Client: What is the target, and where does the antibody sit on it?

Consultant: It is an AhpC/TSA family protein from Chitinophaga ginsengisoli. The site is mostly loops and helices, with charged, polar and hydrophobic side chains. All structures and binding effects here are computed predictions, not experimental findings.

Client: The target sequence is: MLISCNSTATNTNEIPDFNILLTDSSNFKTSSIPQGNPVAFVFFHPECDECQNETRDIINNIDKLKKINFYFISVASFKDIKSFKEQFGLTKYSNIVVGKDNMFSFPKFFEDANKIPFIAIFNRERKLKLILKGGFNADEVLEELKK

The starting antibody Fv is: VH: EVQLQESGPSLVKPSQTLSLTCSVTGDPITLHGWSWIRKFPGNKLEYMGYINFSGDTSYHPSLKSRISITRDTSKNQYYLQLNSVTTEDTATYYCARRPYEYWGQGTSVTVSS VL: DIVLTQSPATLSVTPGDSVSLSCRASQSVSIFLHWYQQKSHESPRLLIKYASTLHSGIPSRFSGSGSGTDFTLSINSVETEDFGMYFCQQILQELYTFGGGTKLEIK

Predicted starting complex, target first:
């Protein structure tokens, strides 16, 4: 078995700088993310059942996850992203932001972001700590973030 | 496990309304987006529109004045209504599940006087 | 609208040949392109999702590559069950579009 080294896609070790178009049509630059807390990018499609299940897992554990800043981002249409935000009640969580990756930037930073759902988690020092491709477990994530 | 089955008339007269039903088994229709796609004689596929998991719709601009897609979550069905049909609407009609399409078997519809 | 142009329109091959089918988009669709197979009297079947991800249950002789505007479906050692129509589909925009198809037929 050979591990290919020819991929041009790389996983960034630091939070990449890009724009998120929020559901109110305002722009949010990732450079504006507050320092001091872990950051999770959740790359999803609103109509993907695995994405919906993963979102339910996050919400069901939200009290444990209040120190993590979640950025739910998608390349899907605004209509579908707004429907997703509304259906899952994401507005009520101050640590959750939902928007569109309107410049198609996120897949450029992550080799496996062509598989959805895809989560990249950065620790308090803004270093990449975890990549999750399906299956969210709050206790495992929190344990890894302590290391 | 998810299955989609189209049903409706095989023959419709010009100027009438084409009405089709897609019956879905295996998953609640509130979990996905659902599309109507048609294949013309000559193998050209046209994406007609969809209804998303929350019930919001989007339609192909060329059909926007004539098309309606609705759903009944209690019956786990969604519907196509295409008004004022002409012979140009003769095609095989498919329902399909988004975002990567799982297709029904298709139903052939002829528009003829 | 994003237009997808597939070439060739028809590809005649002998079982055992390896082939490549082209799909070109009129503007970038990033990785948001799928490939389907449709045999006579059947519904389309998903082969490749997101340009390069093999769908569950599809034989490994199928592969996809490309991003942006140029995409390729490859079939290594064509088998008799592979003859039929092949379509690409973009899913970047909320209203998807399809290519015109490539017919793979026996020489």
């Amino acid at each position: 078995m050979l591990i290919s080294c020819n991929s041009t896609a790389t996983n960034t070790n630091e939070i990449p700088d890009f724009n998120i178009l929020l559901t109110d049509s305002s722009n949010f630059k990732t450079s504006s993310i507050p320092q001091g807390n872990p950051v999770a990018f959740v790359f999803f499609h609103p109509e993907c059942d695995e994405c919906q299940n993963e979102t339910r897992d996050i919400i069901n554990n939200i009290d444990k996850l209040k120190k993590i800043n979640f950025y739910f981002i998608s390349v899907a249409s605004f209509k579908d992203i707004k429907s997703f935000k509304e259906q899952f009640g994401l507005t009520k969580y101050s640590n959750i932001v939902v928007g569109k990756d309107n410049m198609f930037s996120f897949p450029k930073f992550f080799e496996d972001a062509n598989k959805i759902p895809f989560i990249a988690i950065f620790n308090r020092e803004r270093k990449l700590k975890l990549i999750l491709k399906g299956g969210f477990n709050a206790d495992e994530v929190l344990e890894e973030l302590k290391k | 496990e998810v299955q989609l089955q189209e049903s409706g008339p095989s023959l419709v007269k010009p100027s009438q309304t084409l009405s089709l039903t897609c019956s879905v088994t295996g998953d609640p229709i509130t979990l996905h987006g659902w599309s109507w796609i048609r294949k013309f004689p000559g193998n050209k596929l046209e994406y007609m529109g969809y209804i998303n998991f929350s019930g919001d719709t989007s339609y192909h601009p060329s059909l926007k004045s004539r098309i309606s897609i609705t759903r009944d979550t209690s019956k786990n069905q969604y519907y196509l209504q295409l008004n004022s049909v002409t012979t140009e609407d003769t095609a095989t009609y498919y329902c399909a599940r988004r975002p990567y399409e799982y297709w029904g078997q298709g139903t052939s519809v002829t528009v003829s006087s | 609208d994003i237009v997808l142009t597939q070439s060739p329109a028809t590809l005649s091959v002998t079982p055992g040949d390896s082939v490549s089918l082209s799909c070109r988009a009129s503007q970038s669709v990033s990785i948001f392109l799928h490939w389907y197979q449709q045999k006579s009297h059947e519904s389309p079947r998903l082969l490749i999702k997101y340009a390069s991800t093999l769908h569950s249950g599809i034989p490994s002789r199928f592969s996809g590559s490309g991003s942006g505007t140029d995409f390729t479906l490859s079939i290594n050692s064509v088998e008799t069950e592979d003859f039929g129509m092949y379509f690409c589909q973009q899913i970047l925009q909320e209203l998807y579009t399809f290519g015109g198809g490539t017919k793979l037929e026996i020489k």

Consultant: Binder residues carry HC for the heavy chain or LC for the light chain, and unprefixed residues are the target's. Numbering runs sequentially along each chain. Each round is compared with the parent sequence, the best design so far.

Client: The first round is HC Asn52Ser + LC Leu92Glu. HC Asn52 hydrogen-bonds to Asp80 and Ser83, and LC Leu92 rests against Phe104. Does predicted binding drop?

Consultant: Yes, sharply, so the parent sequence stays. The variant has no reliable pose from which to read contacts. Serine may be too short for those hydrogen bonds, and glutamate may suit an aromatic neighbor poorly, but neither edit can be blamed alone.

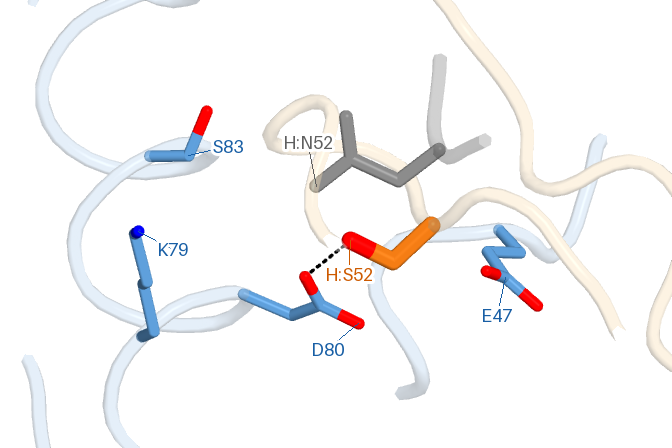
HC Asn52Ser, with the old side chain gray, the new one orange, and target Glu47, Lys79, Asp80 and Ser83 blue. Here and below, any dashes link polar atoms that lie close in one sampled model; some don't hold up in repeat predictions, and the text doesn't count them.

Client: LC Ile31 lies against Asn114. Is LC Ile31Phe predicted to be affinity-enhancing, affinity-reducing or neutral?

Consultant: Affinity-enhancing in the model, and it is carried forward. The ring keeps Asn114 and adds Phe43, Pro107, Ala113 and Ile116, probably filling a largely hydrophobic patch that isoleucine cannot span. Elsewhere, HC Ser54 gains a hydrogen bond to Ser83, while HC His32 loses contact with Asp49.

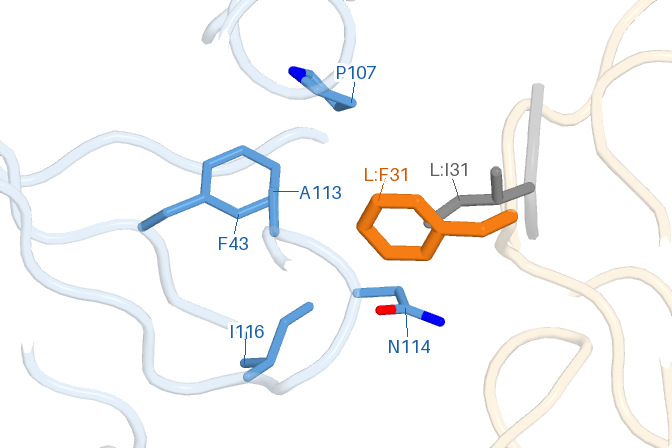
LC Ile31Phe with target Phe43, Pro107, Ala113, Asn114 and Ile116.

Client: HC Pro99 only grazes Glu47. Weaker or stronger with HC Pro99Asn?

Consultant: Stronger, as predicted, and the edit is kept. Asparagine makes fuller contact with Glu47, and LC Lys49 gains a salt bridge to Glu50. A polar amide plausibly suits this acidic stretch better than a nonpolar side chain.

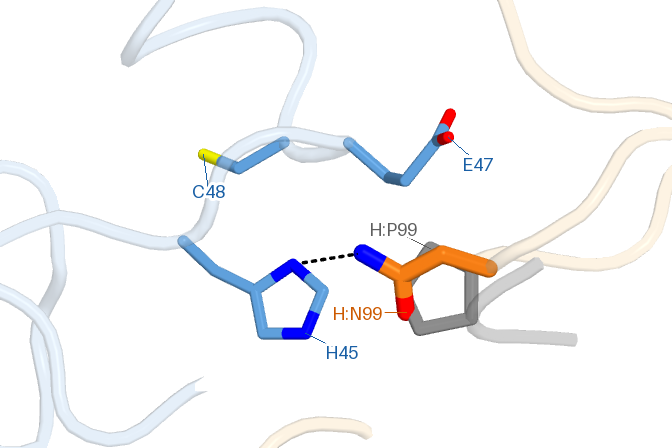
HC Pro99Asn with target His45, Glu47 and Cys48.

Client: HC Ser54 hydrogen-bonds to Ser83. In short, what is the expected effect of HC Ser54Gly on binding?

Consultant: Essentially none is expected, and the parent sequence stays. Glycine just brushes Ser83, and the bridge from LC Lys49 to Glu50 also disappears. Neither lost interaction appears essential.

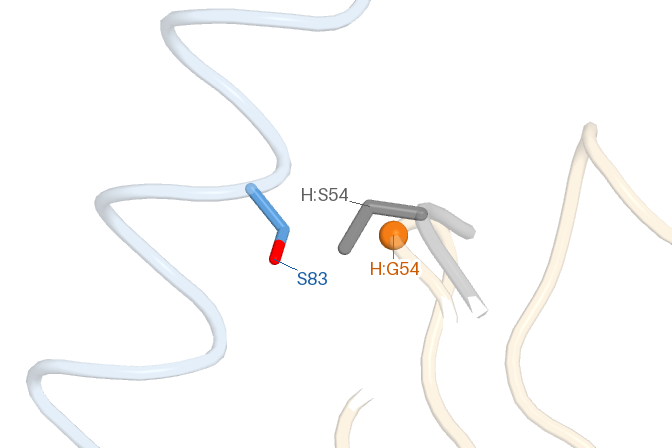
HC Ser54Gly with target Ser83.

Client: HC Arg97 forms a salt bridge with Asp49. Would you label HC Arg97Thr a gain, a loss or neutral?

Consultant: A large predicted loss, so arginine stays. Threonine makes no lasting contact with the target. It likely lacks both the reach and the positive charge needed to pair with Asp49.

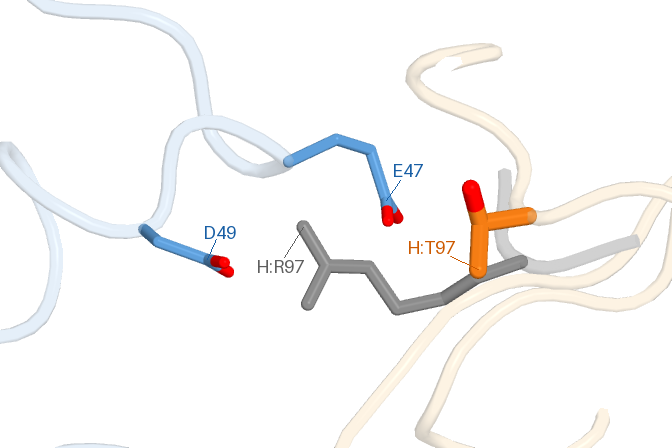
HC Arg97Thr with target Glu47 and Asp49.

Client: LC Thr53 skims Asn114, and LC Tyr96 hydrogen-bonds to His45. Does LC Thr53Leu + LC Tyr96Ile outperform the parent sequence?

Consultant: No, they are predicted to bind alike, and the pair is set aside. LC Leu53 leans on Lys115, while LC Ile96 has no stable partner. HC Arg97 gains a hydrogen bond to the Glu47 backbone, and LC Phe31 loses Ile116. The edits could each matter little, or they could offset one another.

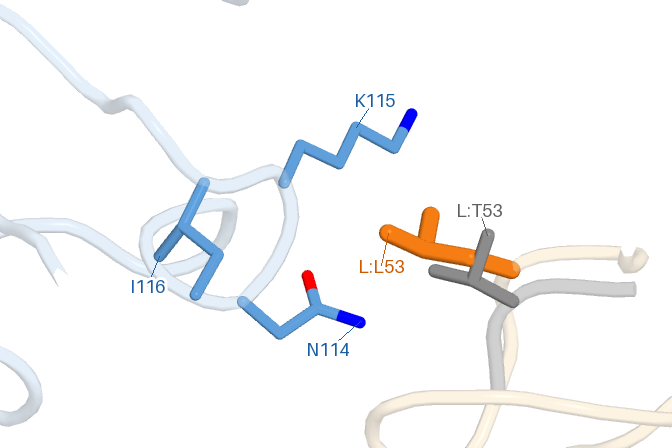
LC Thr53Leu with target Asn114, Lys115 and Ile116.

Client: HC Arg97Leu replaces the arginine that pairs with Asp49. Does binding drop?

Consultant: Yes, predicted binding drops steeply, and the edit is discarded. Leucine also finds no steady contact. With both a polar and a hydrophobic replacement failing, the long, positive side chain is probably what matters.

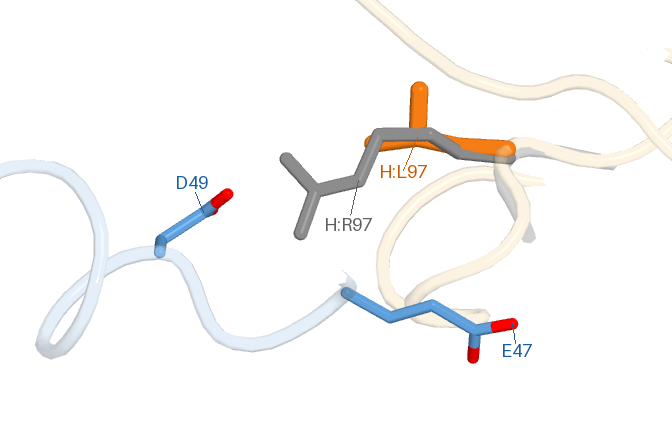
HC Arg97Leu with target Glu47 and Asp49.

Client: HC Phe53 lies across Pro46, Glu47, Ser83 and Gln87. How would you classify HC Phe53Ala?

Consultant: Neutral for computed affinity, so the parent sequence stands. Alanine retains only glancing contact with Ser83 and Gln87. However, HC Ser54 gains a backbone hydrogen bond to Ser83 and a hydrogen bond to Glu86. These may compensate, or the ring may contribute less than its contacts suggest.

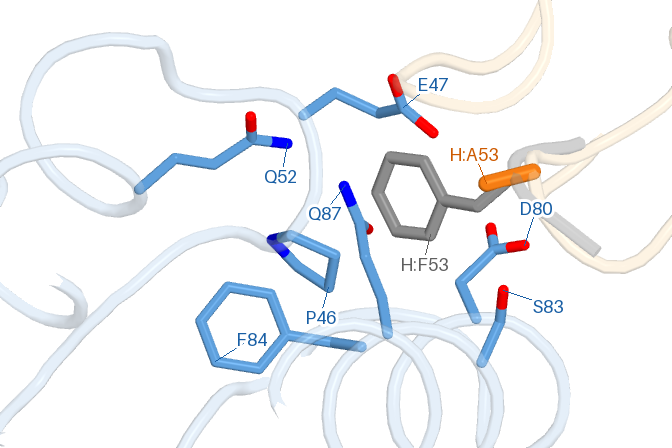
HC Phe53Ala with nearby target residues including Pro46, Glu47, Ser83 and Gln87.

Client: LC Tyr96Leu removes the tyrosine that hydrogen-bonds to His45. Weaker or stronger?

Consultant: Neither, by prediction, and tyrosine stays. Leucine has no persistent contact, while HC Arg97 again picks up the Glu47 backbone. The tyrosine's bond looks dispensable, or at least replaceable.

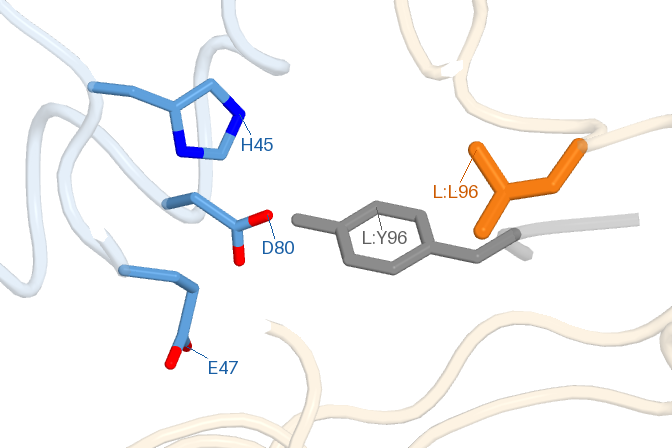
LC Tyr96Leu with target His45, Glu47 and Asp80.

Client: HC Asn99 sits against Glu47. For my report, what is the expected effect of HC Asn99Leu?

Consultant: It is expected to diminish binding greatly, so asparagine stays. Leucine contacts His45 and Cys48 instead. Since asparagine beats both proline and leucine, polarity near the acidic residues seems more useful here than hydrophobic packing.

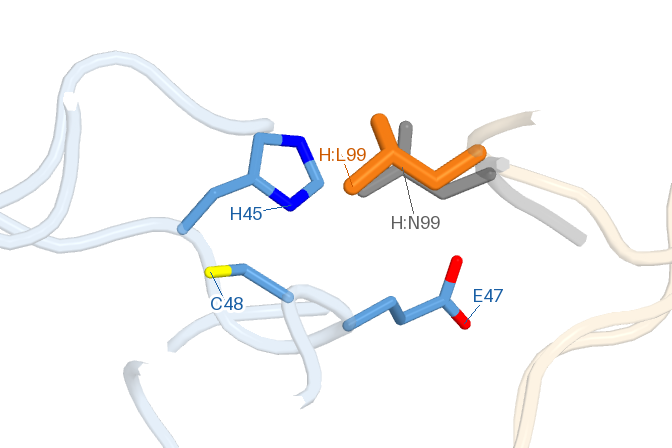
HC Asn99Leu with target His45, Glu47 and Cys48.

Client: LC Thr53 has only its faint contact with Asn114. Is LC Thr53Arg a gain, a loss or neutral?

Consultant: A predicted gain, and it joins the parent sequence. Arginine forms a salt bridge with Glu50 and a hydrogen bond to the Ile116 backbone. LC Ser28 also reaches Phe104, and LC Phe32 reaches Ala76. The benefit likely comes from a charged, hydrogen-bonding tip on a long side chain, which neither threonine nor leucine offers.

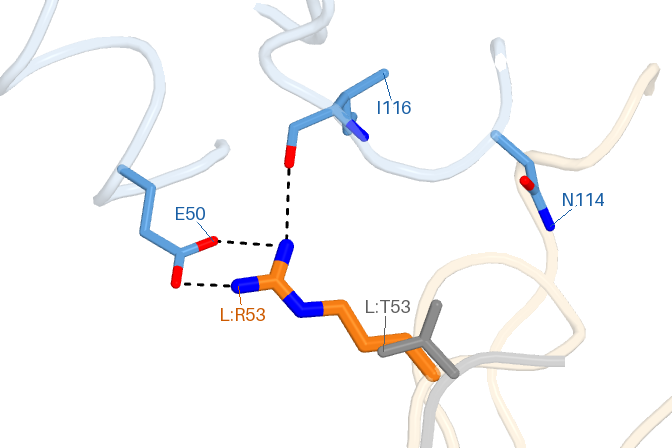
LC Thr53Arg with target Glu50, Asn114 and Ile116.

Client: HC Arg98 lies against Glu47 and forms salt bridges with it and Asp80. LC Phe32 touches His45, Val75 and Ala76. Does HC Arg98Asn + LC Phe32Tyr outperform the parent sequence?

Consultant: No, it is predicted to underperform, and neither edit is kept. HC Asn98 still touches Glu47 but forms no salt bridges, and LC Tyr32 retains only Val75. HC Tyr50 and HC Asn52 gain hydrogen bonds to Asp80, while the contacts of HC Leu31 with Gln87, HC Phe53 with Glu86 and LC Ser28 with Phe104 vanish. The lost charge, the added hydroxyl or both could be responsible.

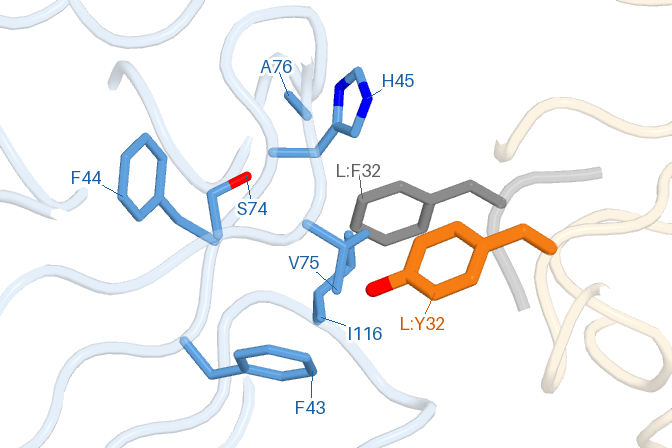
LC Phe32Tyr with nearby target residues including His45, Val75 and Ala76.

Client: LC Phe32 has those same partners. LC Leu92 touches Val75 and Phe104 and shares a backbone-to-backbone hydrogen bond with Ser77. Does binding drop with LC Phe32Leu + LC Leu92Ile?

Consultant: No, predicted binding climbs, and both are kept. LC Leu32 retains His45, Val75 and Ala76. LC Ile92 keeps Ser77 and Phe104 but not Val75, and LC Phe31 loses Ala113. The contacts do not explain the improvement, and neither edit can take sole credit.

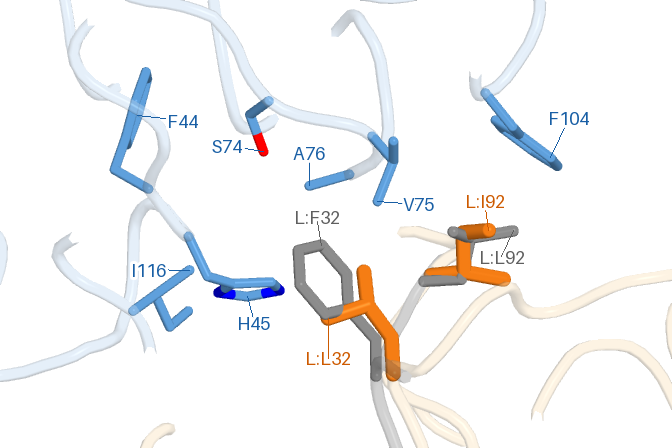
LC Phe32Leu + LC Leu92Ile with nearby target residues including His45, Val75, Ala76 and Phe104.

Client: HC Ser54 now lightly touches Glu86. Is HC Ser54Asp affinity-enhancing, affinity-reducing or neutral?

Consultant: Neutral in the model, so serine stays. Aspartate puts a negative charge near Glu86, and HC Phe53 loses contact with that residue. Meanwhile, HC Asp56 gains a salt bridge to Lys79 and LC Ser30 meets Val75, possibly balancing any repulsion.

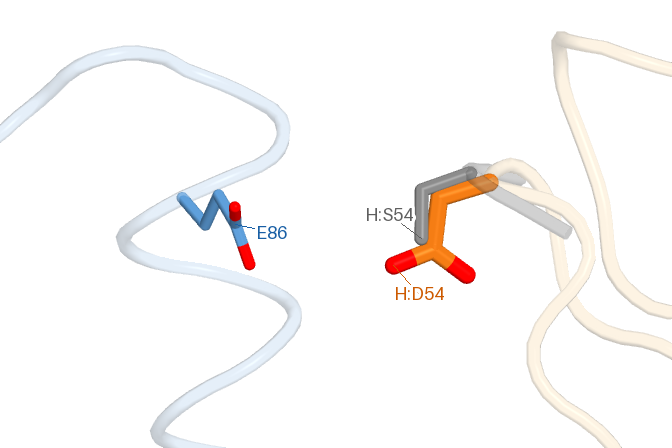
HC Ser54Asp with target Glu86.

Client: Which design is best overall?

Consultant: The one with HC Pro99Asn + LC Ile31Phe + LC Phe32Leu + LC Thr53Arg + LC Leu92Ile. It is predicted to bind far better than the start, with a confidently modelled interface. Its sequence is: VH: EVQLQESGPSLVKPSQTLSLTCSVTGDPITLHGWSWIRKFPGNKLEYMGYINFSGDTSYHPSLKSRISITRDTSKNQYYLQLNSVTTEDTATYYCARRNYEYWGQGTSVTVSS VL: DIVLTQSPATLSVTPGDSVSLSCRASQSVSFLLHWYQQKSHESPRLLIKYASRLHSGIPSRFSGSGSGTDFTLSINSVETEDFGMYFCQQIIQELYTFGGGTKLEIK

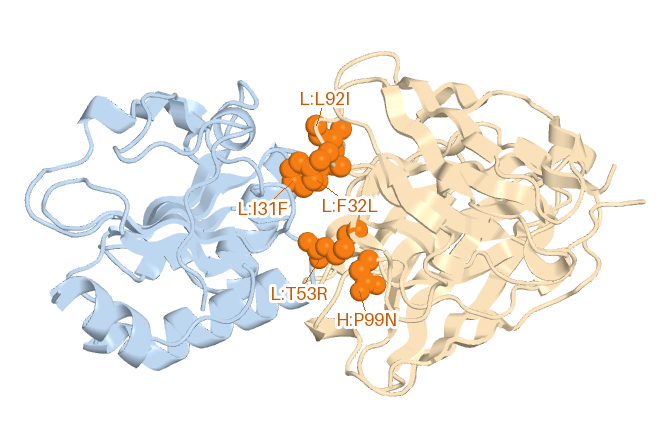
The whole final complex, with the target pale blue, the binder pale orange and side chains that differ from the start as orange spheres.

Client: What does this target want from a binder?

Consultant: The predictions favor long, positive side chains facing its acidic residues: HC Arg97 at Asp49, LC Arg53 at Glu50 and probably HC Arg98 at Glu47 and Asp80. They also favor a small polar amide, HC Asn99, which hydrogen-bonds to Asp49 in the final design.

On the hydrophobic surface, they favor aromatic LC Phe31 against Phe43, Pro107 and Ile116. Aliphatic LC Leu32 and LC Ile92, near Val75 and Phe104 respectively, are supported as a pair. HC Phe53, HC Ser54 and LC Tyr96 tolerate the replacements tried, without improvement.

They argue against an uncharged replacement for HC Arg97 or a nonpolar one for HC Asn99. HC Asn52Ser + LC Leu92Glu and HC Arg98Asn + LC Phe32Tyr are also disfavored, though that evidence covers only the combinations.